An arginine, flanked in its loop by a histidine and a leucine, marked this site on an archaeal Rieske domain-containing protein. Its side chain offered a positive charge, hydrogen-bond donors and a long stem to pack against. The binder was an antibody Fv.

Target sequence: MSQERATGPQEIKVAEPNEIMDGGSKIIQVQGRNIALFRVKDQYFAISNNCLHRGGPLGEGEVRNYEVTCPWHGWKYNLLDGSFSLIPTLKVKTYPVKVEPEGIFIEA

Starting binder: VH: QVQLQQSGAELMNPGASVKISCKSTGYNYKYIIMEWVKQRPGHGLEWMGEIFVIVSYANHNEKFKGKAIFTADASSNTAYMELSSLTSEDSAVYYCARFDLFSEAGFAYWGQGTLVTVSA VL: DVLMTQTPLSLPVSLGDQASISCRSSQTLIDYNEDNHLEWYLQKPGQSPKLLIYKASNRFSGVPDRVSGSGSGTDFTLKISRVEAEDLGVYYCFQTFGAPYTFGGGTKLEIK

Here is the predicted structure of the unmutated complex.
């Protein structure tokens, strides 16, 4: 892929429209980072895929009430801001998501 | 410099309960996870579970649910394990180990072990 | 539970020999970042276990260069290039990829 120079965060296409079912997720690799992309009631949320505990895959976790539960040891994270439920000042990184007719984009 | 000091050996009757302590001293870290490991004579090591000390959040190996209860006192960086309804199968050395959240390493610090002996 | 199988169970050596210990897991231990959630511990007689290797191949602080780890996915190896007396004891592999965490059965490194 030939590119002109980029400055600052880039918008990167990570999914096709409706590729992800409601309540579903996709784990994507962007610039060497693993990101979990969630769809909840036609809203999209992107957070780091790595649980703060042991790096468990958050994108494989169950989602309830905008909260994902890590499948390894049950640590829970708010999808809106990435906060760990028991210590909200501990957060996984979140990524802005933009929905366009041609696909789902994150700002990374 | 980090040291884990466990409580001393216990000689127990069947059916009793025992509470083992593990105090972390030295480098004070806010996000300590204390791990518990069982070693019976002639057997290997067996992970029992863990507790995230600052929030007292425990994860159990399912095998030890109902046998072991994990608690912690964050102000003293001390973790506790209580074993109930003791039988001869509970006779073992019990280790605590410290995992620092966000460290890339495993169980870097270990206590000296606590021998629990359940009489016949 | 993830089953961890170590071979051999006992490894008699002479001082100065190379030693090689195998650990096999019943499922892959590699995560999406290509990190292997596999550790090696040494327990010397009468002592607590001590961390040697983390993420399959990284030596923990203070571990001599003659001790190395390798492997990925389901097959892992610990090697000691020239066995010294301080290396004698029981070696355990350990996985933290799935709950519950599980140890291998141990490999006793001992003098012939």
């Amino acid at each position: 892929m030939s590119q002109e120079r980029a400055t600052g965060p880039q918008e990167i296409k990570v999914a096709e429209p409706n590729e992800i079912m409601d309540g579903g997720s996709k784990i994507i690799q962007v610039q060497g980072r693993n990101i979990a992309l969630f769809r909840v009631k036609d809203q999209y949320f992107a957070i780091s895929n790595n649980c703060l505990h042991r790096g468990g895959p958050l994108g494989e976790g169950e989602v309830r009430n905008y909260e994902v539960t890590c499948p390894w040891h049950g640590w829970k994270y708010n999808l809106l801001d990435g906060s760990f439920s028991l210590i909200p000042t501990l957060k996984v990184k979140t990524y802005p998501v933009k929905v366009e007719p041609e696909g789902i984009f994150i700002e990374a | 410099q980090v040291q884990l000091q466990q409580s001393g050996a216990e000689l127990m009757n069947p059916g009793a309960s025992v509470k083992i302590s593990c105090k972390s001293t030295g480098y004070n870290y806010k996000y300590i996870i204390m791990e518990w490991v069982k070693q019976r004579p002639g057997h290997g090591l067996e992970w029992m579970g863990e507790i995230f000390v600052i929030v007292s959040y425990a994860n159990h190996n399912e095998k030890f649910k109902g046998k072991a209860i994990f608690t912690a006192d964050a102000s003293s960086n001390t973790a506790y394990m209580e074993l109930s309804s003791l039988t001869s199968e509970d006779s073992a050395v019990y280790y605590c180990a410290r995992f620092d959240l966000f460290s890339e390493a495993g169980f870097a610090y270990w206590g000296q072990g606590t021998l629990v002996t359940v009489s016949a | 539970d993830v089953l961890m199988t170590q071979t051999p169970l006992s490894l008699p050596v002479s001082l100065g020999d190379q030693a090689s210990i195998s650990c096999r897991s019943s499922q892959t231990l590699i995560d999406y970042n290509e990190d292997n959630h596999l550790e090696w511990y040494l327990q010397k007689p009468g002592q607590s276990p001590k961390l040697l290797i983390y993420k399959a191949s990284n030596r923990f602080s203070g571990v001599p260069d003659r001790v190395s780890g390798s492997g990925s996915g389901t097959d892992f190896t610990l090697k000691i290039s020239r066995v010294e007396a301080e290396d004698l004891g029981v070696y355990y592999c350990f996985q933290t990829f799935g709950a519950p965490y599980t140890f291998g059965g141990g490999t006793k490194l001992e003098i012939k």

Every structure here was predicted, and every effect on binding is a computational judgement of the modelled interface, not a measurement. H: and L: mark the binder's heavy and light chains, each numbered sequentially, and unprefixed residues belong to the target. Each design was made from the reference, the best design so far, and compared with it.

The first edit, L:T96→W, replaced a small CDR-L3 residue that rested against the arginine, R54. The modelled interface was about as good as before, so the starting binder remained the reference. Tryptophan also lay against R54, suggesting room for a large ring but little reward for it.

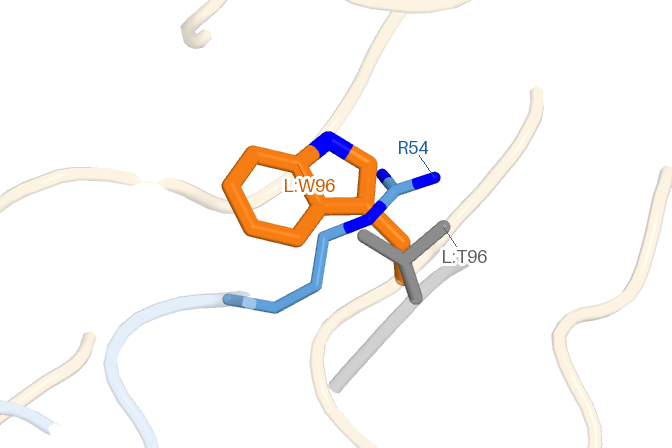
L:T96→W beside R54, with the old side chain in gray, the new one in orange and the target in blue. Here and below, any dashes link polar atoms that lie close in one sampled model; the text counts only contacts that most of the models share.

H:I33→W/H:V55→M/L:Y32→S/L:N33→S altered both chains. H:I33 had touched W75, and H:V55 had met L86 and I87. In CDR-L1, L:Y32 had lain against I27, N34 and P57 with hydrogen bonds to N34 and E60, while L:N33 had bonded to N34 and N50. The modelled interface deteriorated sharply, and the binder could not be placed reliably. Serines were probably too short to maintain that network, though the bulkier heavy-chain residues may also have crowded the target.

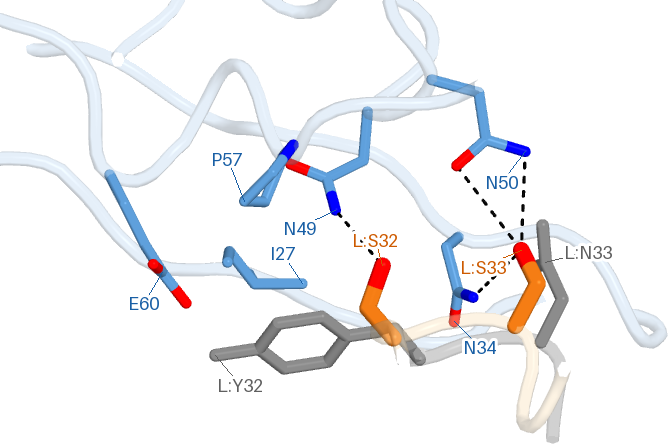
L:Y32→S/L:N33→S with target residues I27, N34, N49, N50, P57 and E60.

Next came H:Y31→R/H:E50→S/H:F52→M/H:N59→K. H:Y31 had covered I87 and L90, H:E50 had hydrogen-bonded to H53, H:F52 had nestled among W75, F84 and I87, and H:N59 had touched H73. A large deterioration of the modelled interface followed, leaving no dependable pose. Removing aromatic rings from a hydrophobic patch and adding positive charge near an arginine were both plausible causes.

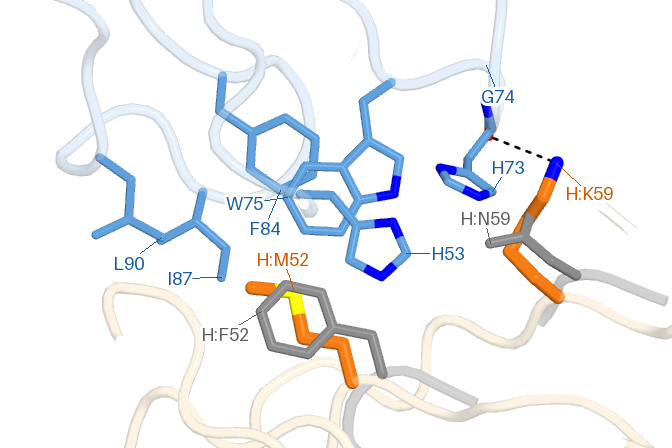
H:F52→M/H:N59→K with H53, H73, G74, W75, F84, I87 and L90.

In H:L101→D/H:F107→Y/L:Y32→N/L:Y101→W, the outgoing H:L101 had leaned on H53 and W75, and H:F107 had only grazed R54. L:Y32 had spanned I27 to E60, and L:Y101 had both packed and hydrogen-bonded with R54 and H73. The modelled interface deteriorated severely, with the binder's position uncertain. Burying aspartate in place of leucine could have been costly, as could losing either light-chain tyrosine.

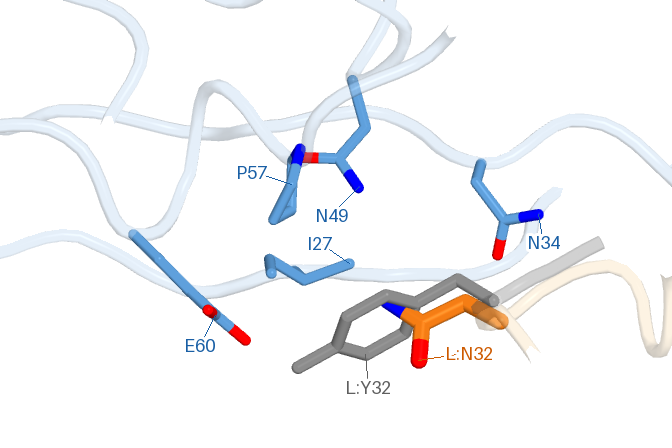
L:Y32→N laid onto the earlier design's pose, with I27, N34, N49, P57 and E60.

H:D100→E lengthened a CDR-H3 residue that had no persistent contact with the target. The modelled interface held level, and the edit was not kept. Glutamate made no lasting contact either, and a backbone hydrogen bond from L:F97 to W72 disappeared without evident cost.

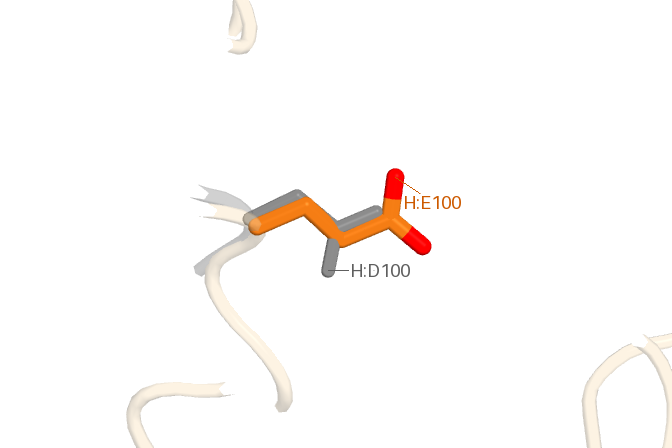
H:D100→E, with no target residue close enough to be drawn.

H:E35→R/H:F99→E/H:L101→F/L:Y32→L changed a salt-bridge partner of R54, H:E35, and a ring lying against it, H:F99. It also replaced the leucine at H53 and W75 and the tyrosine bonded to E60. Here the modelled interface deteriorated greatly, and no trustworthy pose emerged. The new arginine may have repelled R54, and leucine could not supply a tyrosine's hydroxyl, but these effects could not be separated.

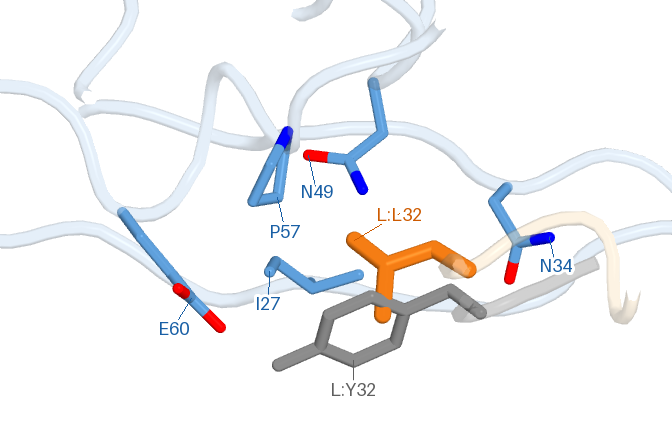
L:Y32→L laid onto the earlier design's pose, with I27, N34, N49, P57 and E60.

The following design was H:F99→L/H:A105→S/L:E34→G/L:A99→G. Only H:F99 had made substantial contact, with R54. L:A99 had brushed W72 and H73, while H:A105 and L:E34 had no regular partners. The modelled interface improved, and this design became the reference.

The new leucine lightly touched H53 and R54, the serine just reached R54, and neither glycine held a contact. Elsewhere, H:I33 gained packing on H53 and L:T96 a hydrogen bond to R54, while H:F102 left L90. Less bulk may have let the loops settle around H53 and R54, although no single edit could be credited.

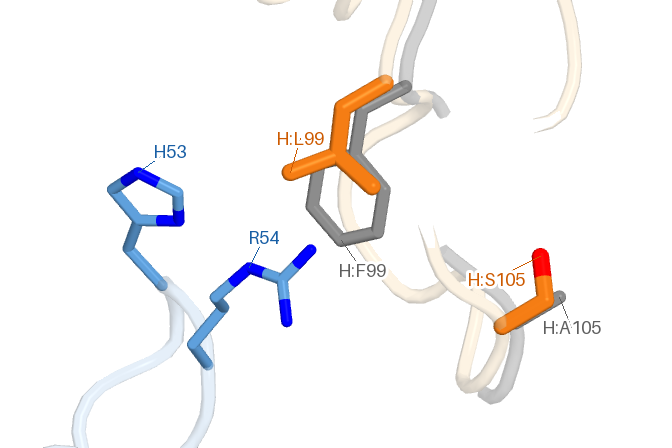
H:F99→L/H:A105→S beside H53 and R54.

H:N59→T/L:Y32→Q/L:F97→I/L:Y101→T was built on this reference. There, H:N59 and L:Y101 had each packed and hydrogen-bonded with H73, L:F97 had done likewise with W72, and L:Y32 had contacted I27, N34, P57 and E60. The modelled interface deteriorated.

L:Q32 found hydrogen bonds to N49, N50 and G55 but gave up I27, P57 and E60. H:T59 and L:I97 kept only their packing, and L:T101 lost hold of the target. R54 traded its salt bridge with L:E39 for one with H:E35. The new polar contacts apparently did not repay the losses.

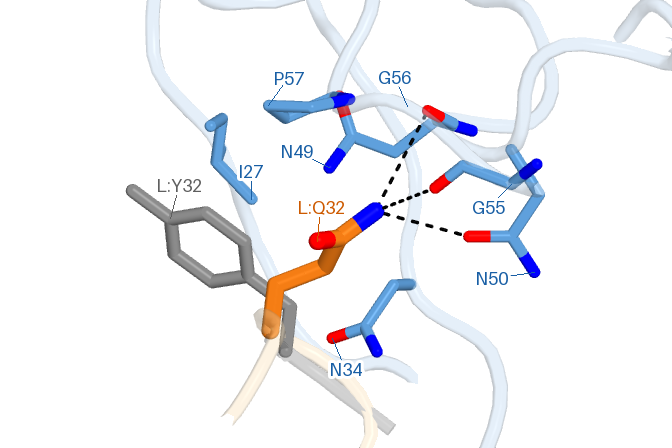
L:Y32→Q with I27, N34, N49, N50, G55, G56 and P57.

L:Y101→F removed only the hydroxyl from the tyrosine that hydrogen-bonded to H73 and lay against it. This caused the modelled interface to deteriorate. Phenylalanine packed against R54 and H73, but the hydrogen bond was gone, and H:I33 and H:L101 both slipped off H53. The hydroxyl probably helped hold the binder in register with these histidines, which a ring alone could not do.

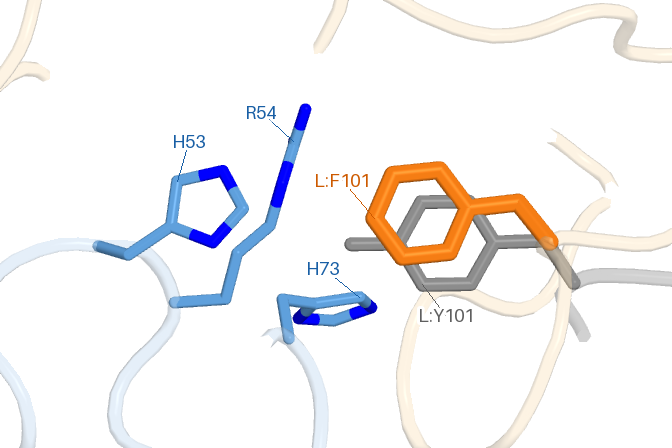
L:Y101→F with H53, R54 and H73.

Its CDR-L3 neighbor, which had no stable target contact, was edited in L:P100→N. The modelled interface improved, and the edit joined the reference. Asparagine did not engage the target either. H:F102 returned to L90, while H:Y57 lost a hydrogen bond to the G74 backbone. These shifts did not clearly explain the gain, but removing proline's backbone constraint may have let the loop seat L:Y101 more comfortably.

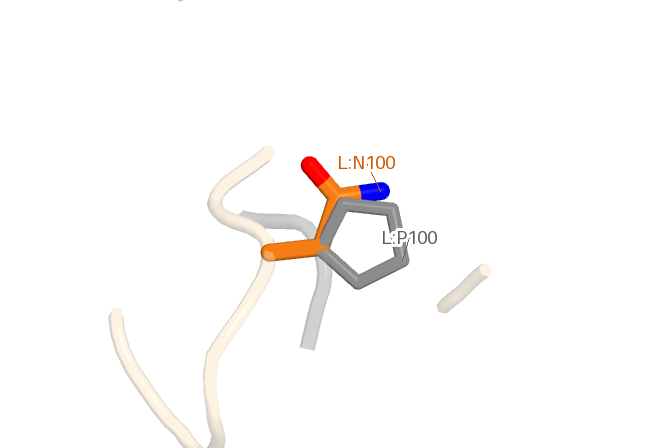
L:P100→N, with no target residue near enough to be shown.

H:Y31→H put a smaller ring where CDR-H1 had covered I87 and L90. The modelled interface was essentially unchanged, and tyrosine was retained. Histidine touched only L90, so this residue's contact with I87 seemed dispensable, perhaps because H:F52 and H:V55 also covered it.

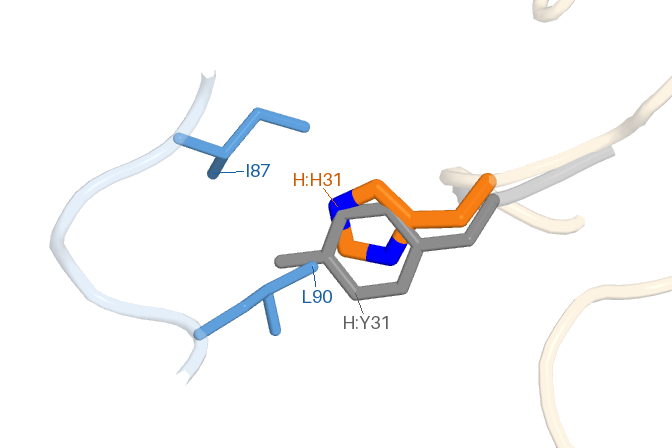
H:Y31→H beside I87 and L90.

H:E50→D shortened the CDR-H2 glutamate that lay against H53 and hydrogen-bonded to it. No appreciable change in the modelled interface resulted, and the reference stood. Aspartate fell out of contact, L:Y101 lost a hydrogen bond to R54, and H:L99 moved onto that arginine. The bond to H53 may have been worth little, or the new packing may have compensated.

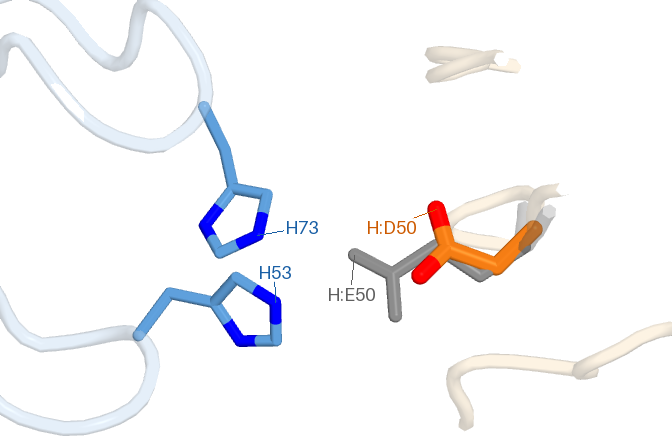
H:E50→D with H53 and H73.

With L:H37→D, an acid replaced the CDR-L1 histidine resting on W72. The modelled interface neither improved nor deteriorated, so the edit was set aside. Aspartate scarcely reached W72 and formed no salt bridge with nearby R54, which again lost its bond to L:Y101. Neither lost contact appeared essential.

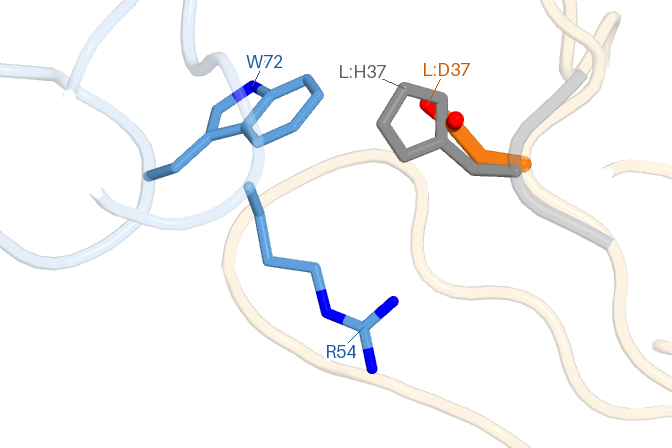
L:H37→D with R54 and W72.

H:Y57→F/H:L99→T/L:A56→G/L:G99→A came next. H:Y57 had covered W75 and L86 and hydrogen-bonded to the H73 backbone. H:L99 had skimmed H53 and R54, L:G99 had skimmed W72 and H73, and L:A56 had no steady partner. On balance the modelled interface stayed level, and none of the edits was carried forward.

H:F57 kept the packing without the bond, H:T99 and L:G56 held no contacts, and H:L101 left H53. The restored L:A99 met W72, and both it and L:G98 made backbone hydrogen bonds to H73. Gains in CDR-L3 may have offset the heavy chain's losses.

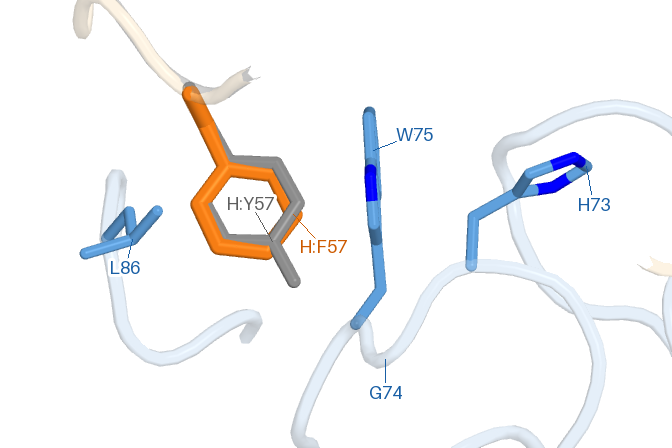
H:Y57→F with H73, G74, W75 and L86.

H:Y57→L/L:Y32→M/L:T96→Q/L:G99→N replaced the tyrosine at H73, W75 and L86 and the one at I27, N34, P57 and E60. L:T96 had packed against R54, and L:G99 had been at the edge of W72 and H73. The result was a deterioration of the modelled interface.

L:Q96 added a hydrogen bond to R54, and L:N99 met W72. H:L57 kept its packing but lost the H73 bond, while L:M32 retained I27 and N34 but not P57 or E60. Since the H73 bond had also vanished in the previous design without net harm, L:Y32 was the likelier loss, though this was not isolated.

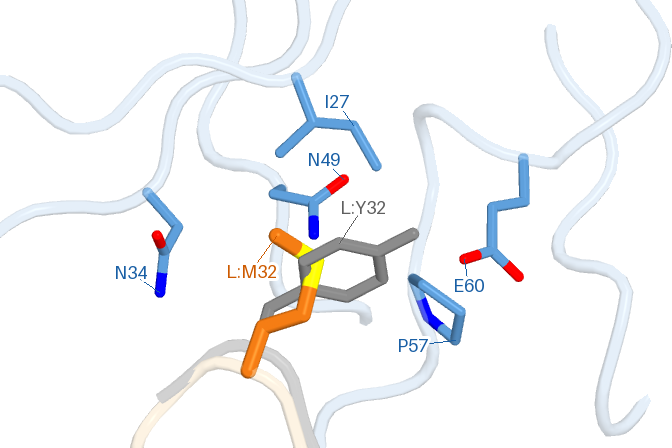
L:Y32→M with I27, N34, N49, P57 and E60.

L:F97→H changed the CDR-L3 ring that lay against W72. The modelled interface remained comparable, and phenylalanine stayed. Histidine made the same contact, suggesting that a smaller, more polar ring served equally well.

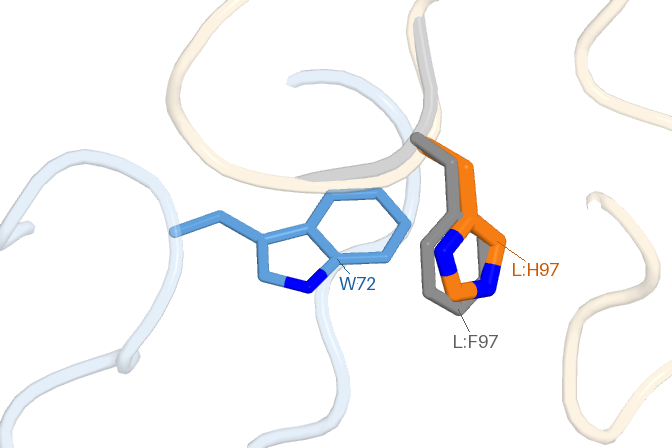
L:F97→H beside W72.

H:E50→L exchanged the glutamate bonded to H53 for a nonpolar side chain. The modelled interface showed no real change, and the reference was kept. Leucine only brushed H53 and H73, while H:N59 and L:G99 gained hydrogen bonds involving the backbone at their contacts with H73. Together with the aspartate result, this suggested that neither the charge nor the H53 bond was required here.

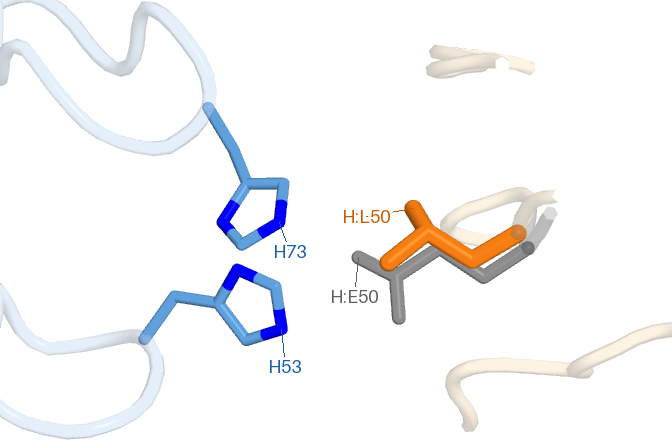
H:E50→L with H53 and H73.

The best design overall carried H:F99→L/H:A105→S/L:E34→G/L:A99→G/L:P100→N. Its modelled interface was greatly improved over the start and was predicted with confidence.

Final binder: VH: QVQLQQSGAELMNPGASVKISCKSTGYNYKYIIMEWVKQRPGHGLEWMGEIFVIVSYANHNEKFKGKAIFTADASSNTAYMELSSLTSEDSAVYYCARLDLFSESGFAYWGQGTLVTVSA VL: DVLMTQTPLSLPVSLGDQASISCRSSQTLIDYNGDNHLEWYLQKPGQSPKLLIYKASNRFSGVPDRVSGSGSGTDFTLKISRVEAEDLGVYYCFQTFGGNYTFGGGTKLEIK

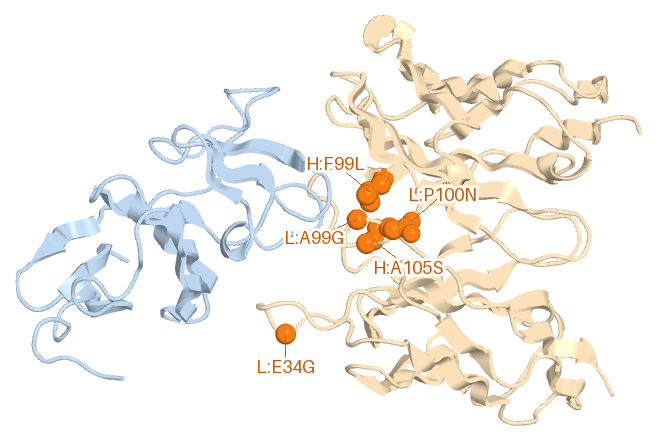
The whole final complex, with the target in pale blue, the binder in pale orange and the side chains that differ from the start as orange spheres.

For this target, the predictions favor a polar center with hydrophobic packing beside it. Tyrosine at L:101 has the clearest support, probably because its hydroxyl bonds to H73, while the acidic L:E39 pairs with R54. They also favor keeping L:Y32, whose ring and hydroxyl span I27, P57 and E60, with L:N33 bonding to N34 and N50. Every design that replaced L:Y32 deteriorated, though always with other edits present.

The patch of W75, F84, L86, I87 and L90 appears to want aromatic or aliphatic partners, supplied by H:F52, H:V55, H:Y57, H:L101 and H:F102. H:Y31, H:E50, L:H37, L:T96 and L:F97 each tolerated substitution without predicted gain. The predicted improvements came from asparagine in place of proline at L:100 and from a group of mostly smaller side chains around the main contacts. The predictions argue against removing the L:Y101 hydroxyl or replacing several well-seated residues at once and, more tentatively, against adding positive charge near R54 or putting charged groups on the hydrophobic patch.